Biochemist: The target is a DUF3846 domain-containing protein: MSTTCTALVIPARLGDALKTVALEATTNTLQQLVGGHLESVSRGDWHVYLNAEGHLMNLPANIRAAQLIREAGLDLSDAARGTAVFLGRTERGGEADVPEHLLRRAAEMFGSPLAA

The starting nanobody is: QVQLVESGGGLVQAGGSLRLSCAVSGRTSSIGIMGWFRQAPGKEREFVAGIFWNANATYVADSAKGRFTISRDNAKNSVYLQMDSLKPEDTALYYCAASRFSNIAIIDDEGAYGYWGQGTQVTVSS

How does it sit?

Structural biologist: Every structure and binding effect here is calculated, not measured. Numbering is sequential along each chain, not by an antibody scheme. In the binder's CDR2, N56 and T58 pair backbone to backbone with target E24 and A22, while F52 rests on target Q32 and L33. In CDR3, I104 packs against target V9, K19, V21 and L33, and D108 forms a salt bridge with K19.

Biochemist: Does the N56L variant lose affinity for the target?

Structural biologist: Yes, a large loss is predicted. Besides its backbone pairing, N56 packs on target E24 and hydrogen-bonds to E24 and T29. Leucine's side chain cannot hydrogen-bond, which may matter in this sequence, but the variant has no reliable pose to inspect.

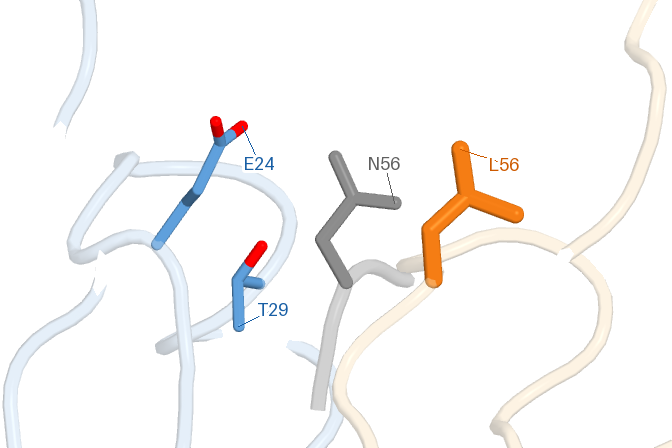
N56L beside target E24 and T29, with the old side chain gray, the new one orange and target residues blue. Dashes in these pictures mark polar contacts in a single prediction; the text counts only contacts that most of the models share.

Biochemist: Would ordering T58M with S102T give me a better binder?

Structural biologist: Yes, a better one is predicted, and it becomes the parent sequence. M58 keeps the backbone pairing with target A22 and adds packing against it. In CDR3, T102 only grazes target Q32, as serine did. Binder N54 gains a backbone hydrogen bond to Q32, while A55 stops packing there. Methionine's longer, nonpolar reach may help, but neither substitution can be credited alone.

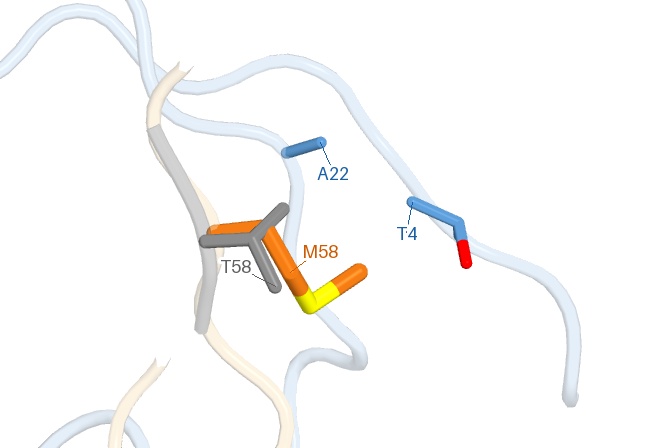
T58M beside target T4 and A22.

Biochemist: Tell me plainly whether F52Q helps or harms binding.

Structural biologist: It harms predicted binding severely. F52 lays its ring against Q32 and L33 of a target helix, and with glutamine no convincing pose emerges. A flexible, polar side chain probably cannot replace that flat surface.

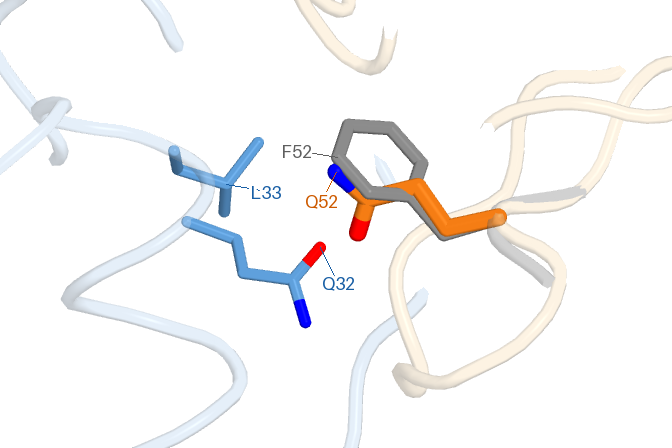
F52Q laid onto the parent's pose, beside target Q32 and L33.

Biochemist: Would A57R compromise the hold on the target?

Structural biologist: Yes, the modelled hold is far weaker, with no dependable pose. A57 lies between the two backbone-pairing residues of CDR2, just brushing target V21, A22, L23 and T29. I infer a tight, largely nonpolar space that cannot take a long, charged side chain.

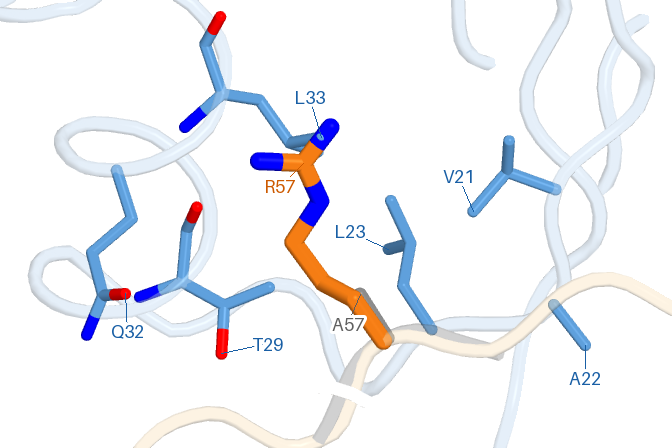
A57R laid onto the parent's pose, near target V21, A22, L23 and T29.

Biochemist: Does I107W make this a better or a worse binder?

Structural biologist: A worse one, by prediction. I107 in CDR3 packs on target K19, whereas tryptophan finds no lasting contact. Binder I104 picks up packing and a backbone hydrogen bond with K19, and A105 loses its own bond there. The bulky ring seems to shift how the loop meets that lysine.

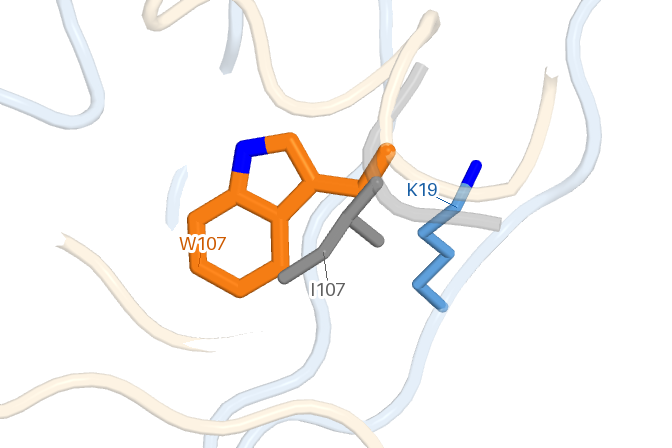
I107W beside target K19.

Biochemist: Rate F52Y: helps, hurts, or neutral?

Structural biologist: Neutral in the predictions, so the parent sequence keeps phenylalanine. Tyrosine covers the same target Q32 and L33, and binder A55 regains its packing on Q32. The ring appears to be what counts, with the hydroxyl merely tolerated.

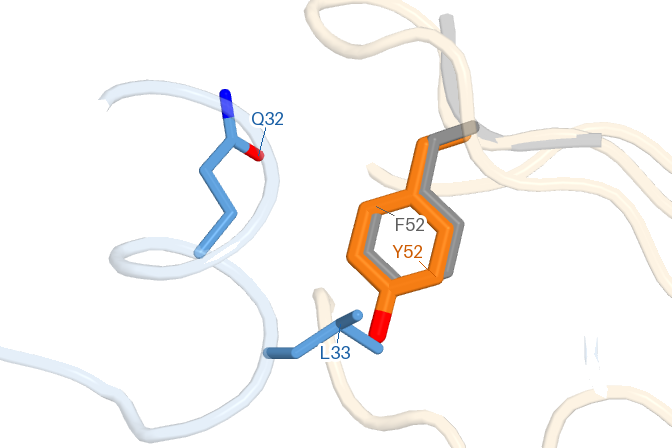
F52Y beside target Q32 and L33.

Biochemist: Does A57T cost affinity?

Structural biologist: Yes, predicted affinity falls sharply, and the variant cannot be placed with confidence. Threonine is uncharged and only modestly larger than alanine, which suggests that even a small branch crowds the space by target V21 and L23.

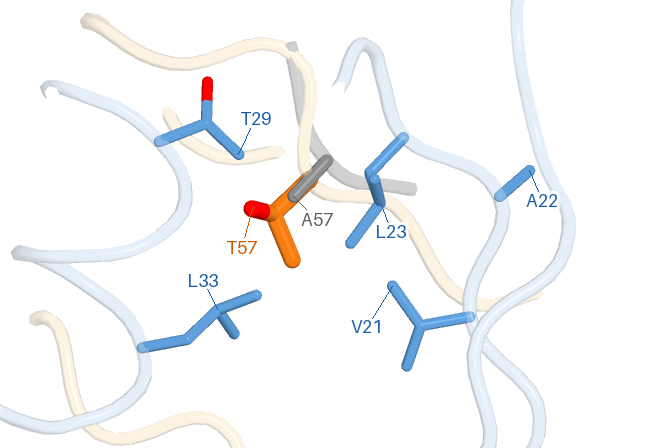
A57T laid onto the parent's pose, near target V21, A22, L23 and T29.

Biochemist: Would I get a better binder by ordering A105K?

Structural biologist: No, a much worse one is expected, without a trustworthy pose. A105 in CDR3 nestles against target P11 and D16 and makes a backbone hydrogen bond to K19. Lysine might seem a partner for D16, but it is probably too long, and it brings positive charge near K19.

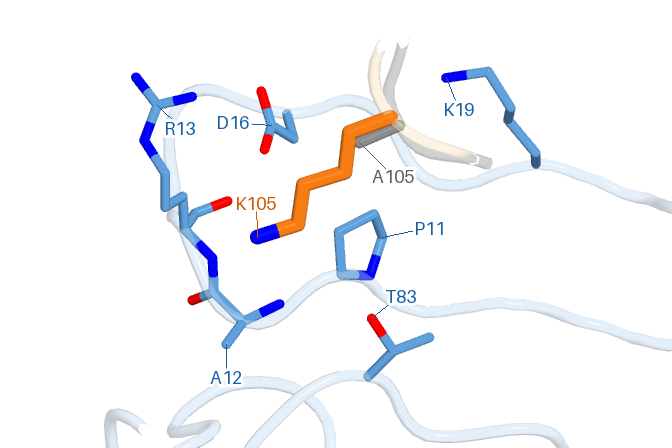
A105K laid onto the parent's pose, near target P11, R13, D16 and K19.

Biochemist: Does N56P with T102S help or harm?

Structural biologist: The pair harms computed binding. P56 retains backbone pairing and packing with target E24, but loses asparagine's other hydrogen bonds to E24 and T29. S102, like threonine, hardly reaches target Q32. Binder N54 loses its bond to Q32 as A55 resumes packing there. This round cannot separate the two effects.

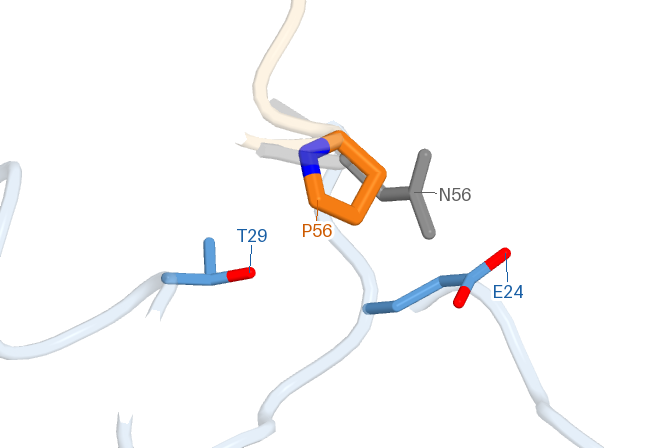
N56P beside target E24 and T29.

Biochemist: Is N56Y with I107E likely to loosen the hold?

Structural biologist: Yes, greatly, according to the prediction, which settles on no clear pose. Tyrosine puts a large ring where asparagine met target E24 and T29. Glutamate could in principle pair with target K19, but gives up isoleucine's nonpolar surface. Either could be responsible.

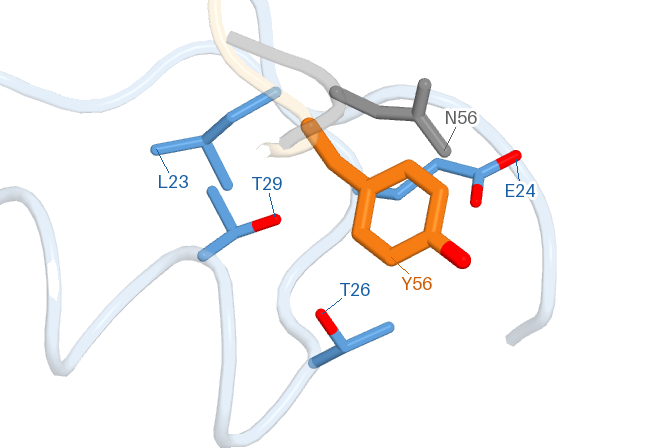
N56Y laid onto the parent's pose, near target L23, E24, T26 and T29.

Biochemist: How would you assess F52L together with A57Y?

Structural biologist: As a far worse binder in the model, with its placement unresolved. The pair removes the ring on target Q32 and L33 and adds one beside V21 and L23. Crowding at 57 would fit the earlier rounds, though this one does not isolate it.

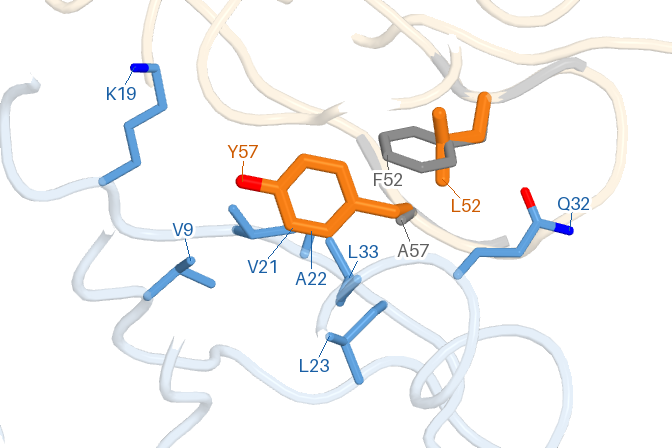
F52L and A57Y laid onto the parent's pose, near target V21, L23, Q32 and L33.

Biochemist: What is your rating for N56G?

Structural biologist: It hurts predicted binding badly, leaving no credible pose. Glycine has no side chain to pack on or bond with target E24, and its flexibility may also unsettle the backbone pairing.

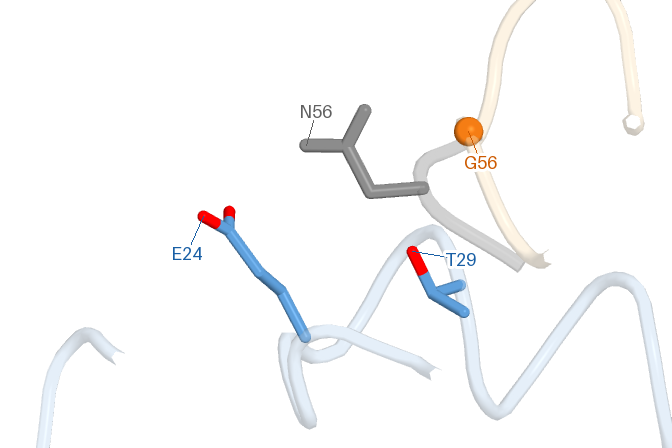
N56G laid onto the parent's pose, beside target E24 and T29.

Biochemist: Is affinity lost with A105R?

Structural biologist: Yes, the computed loss is large, and the pose is again uncertain. Like lysine, arginine replaces a methyl group against target P11 and D16 with a long, positive side chain. These rounds cannot tell whether size or charge is the trouble.

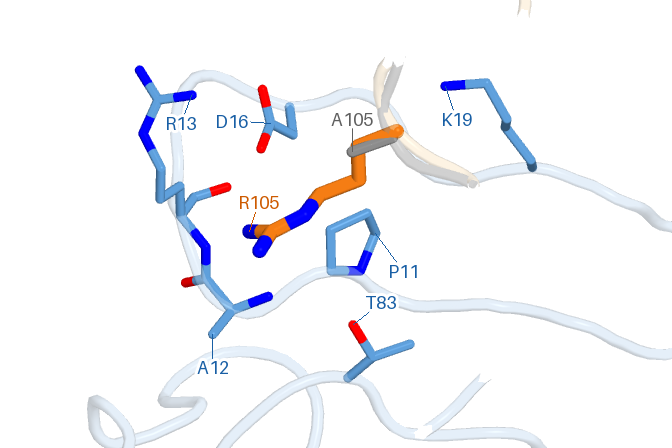
A105R laid onto the parent's pose, near target P11, R13, D16 and K19.

Biochemist: Would ordering N56L on the present parent sequence give me a better binder?

Structural biologist: Yes, it is predicted to bind better and is carried forward. Leucine keeps the backbone pairing and packing with target E24, while giving up the other hydrogen bonds to E24 and T29. The same substitution fared very poorly before M58 and T102 were present, so its value depends on context. Perhaps the added packing at 58 makes those bonds dispensable, but the contacts do not establish that.

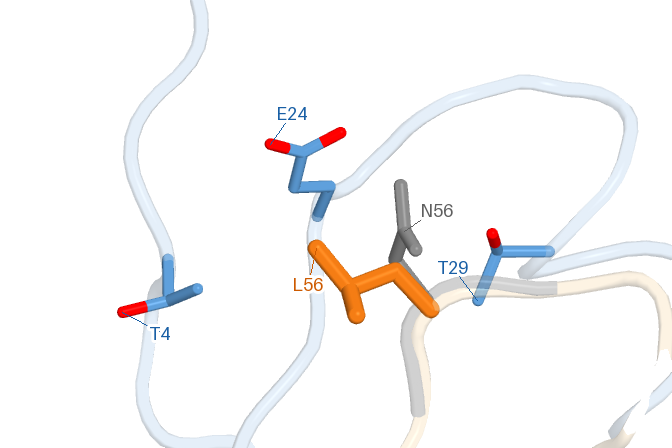
N56L beside target T4, E24 and T29.

Biochemist: Plainly, does I107Y help or harm?

Structural biologist: It does great harm to modelled binding. Isoleucine packs on target K19, while the tyrosine variant has no well-defined pose. Taken with tryptophan, this suggests that aromatic rings fit poorly here.

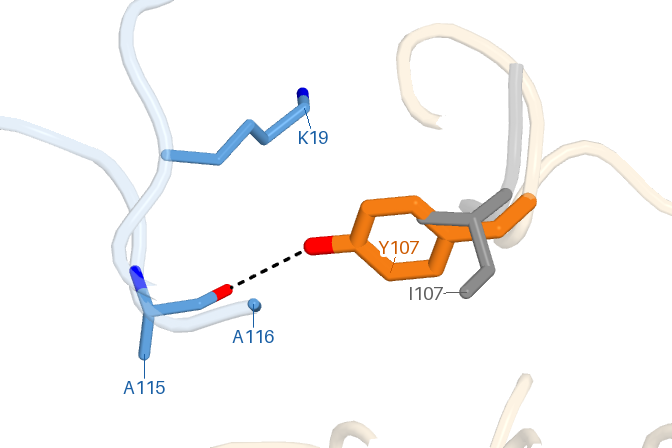
I107Y near target K19, A115 and A116.

Biochemist: Would F52L alone compromise the hold?

Structural biologist: Yes, the hold is predicted to weaken greatly. Leucine only skims target Q32 and L33, where phenylalanine sat firmly. Since tyrosine is tolerated and glutamine and leucine are not, the position seems to need a ring's reach and breadth, beyond simple hydrophobicity.

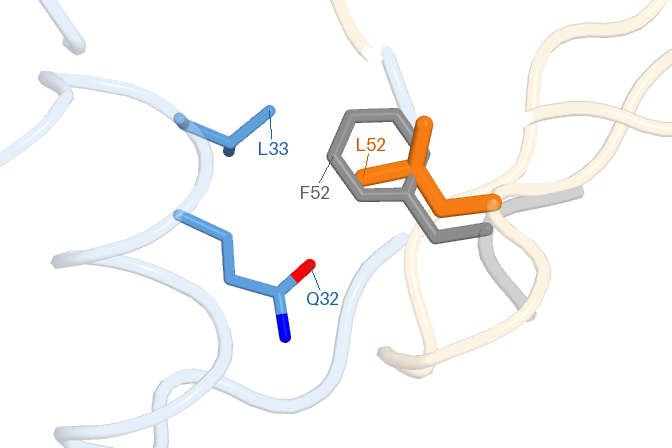
F52L beside target Q32 and L33.

Biochemist: Is the binder better or worse with Y59R?

Structural biologist: Much worse, as computed, and no firm pose remains. Y59 in CDR2 packs on target K19. Arginine removes that ring and sets a positive charge by the lysine, so lost packing and repulsion are both plausible.

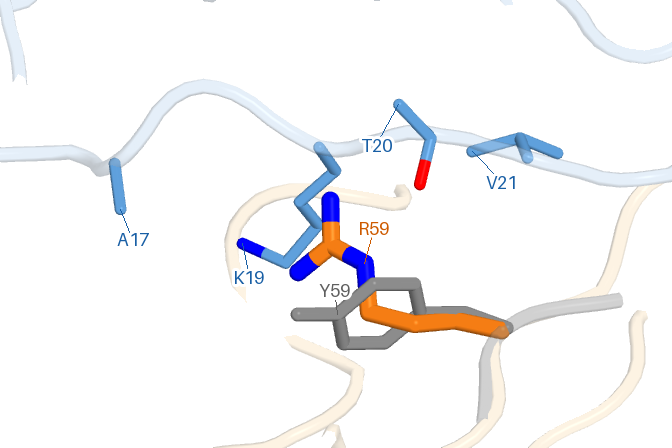
Y59R laid onto the parent's pose, near target A17, K19, T20 and V21.

Biochemist: Rate G111S: helps, hurts, or neutral?

Structural biologist: It helps predicted binding and joins the parent sequence. Neither glycine nor serine at this CDR3 position holds a contact with the target, so the contacts offer no explanation. Serine may restrain the loop, but that is conjecture.

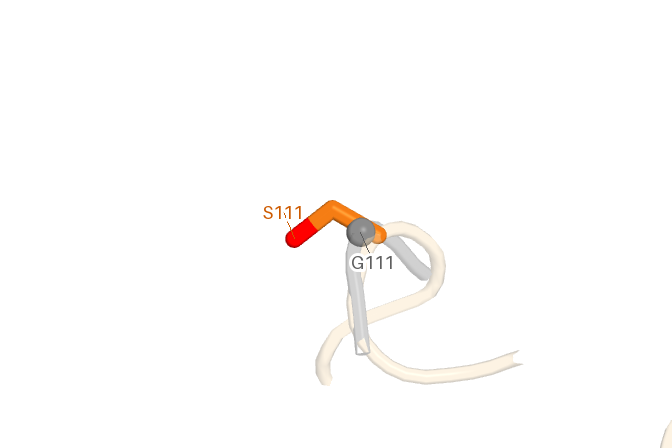
G111S, with no target residue close enough to draw.

Biochemist: Which design is best overall?

Structural biologist: The one carrying N56L, T58M, S102T and G111S, which has a confidently modelled interface and is predicted to bind far better than the start: QVQLVESGGGLVQAGGSLRLSCAVSGRTSSIGIMGWFRQAPGKEREFVAGIFWNALAMYVADSAKGRFTISRDNAKNSVYLQMDSLKPEDTALYYCAASRFTNIAIIDDESAYGYWGQGTQVTVSS

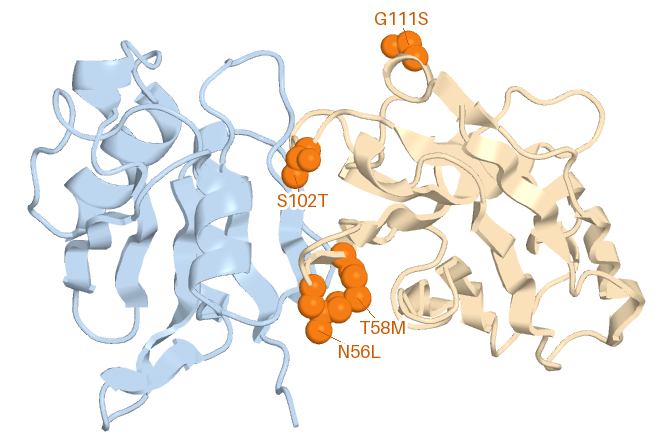
The final complex, with the target pale blue, the binder pale orange and the side chains that differ from the start as orange spheres.

Biochemist: What does this target want from a binder?

Structural biologist: The predictions favor a CDR2 that pairs its backbone with target A22 and E24, with methionine at 58 and leucine at 56, the latter favored only with M58 and T102 present. They favor an aromatic ring at 52 against target Q32 and L33, and small alanines at 57 and 105. Binder Y59, I107 and D108 surround target K19 with packing and a salt bridge. I104 covers target V9, V21 and L33, though neither it nor D108 is varied here. Away from the contacts, serine is preferred to glycine at 111.

The predictions argue against losing the ring at 52, glycine at 56, enlarging 57, long positive side chains at 59 or 105, and aromatic rings at 107.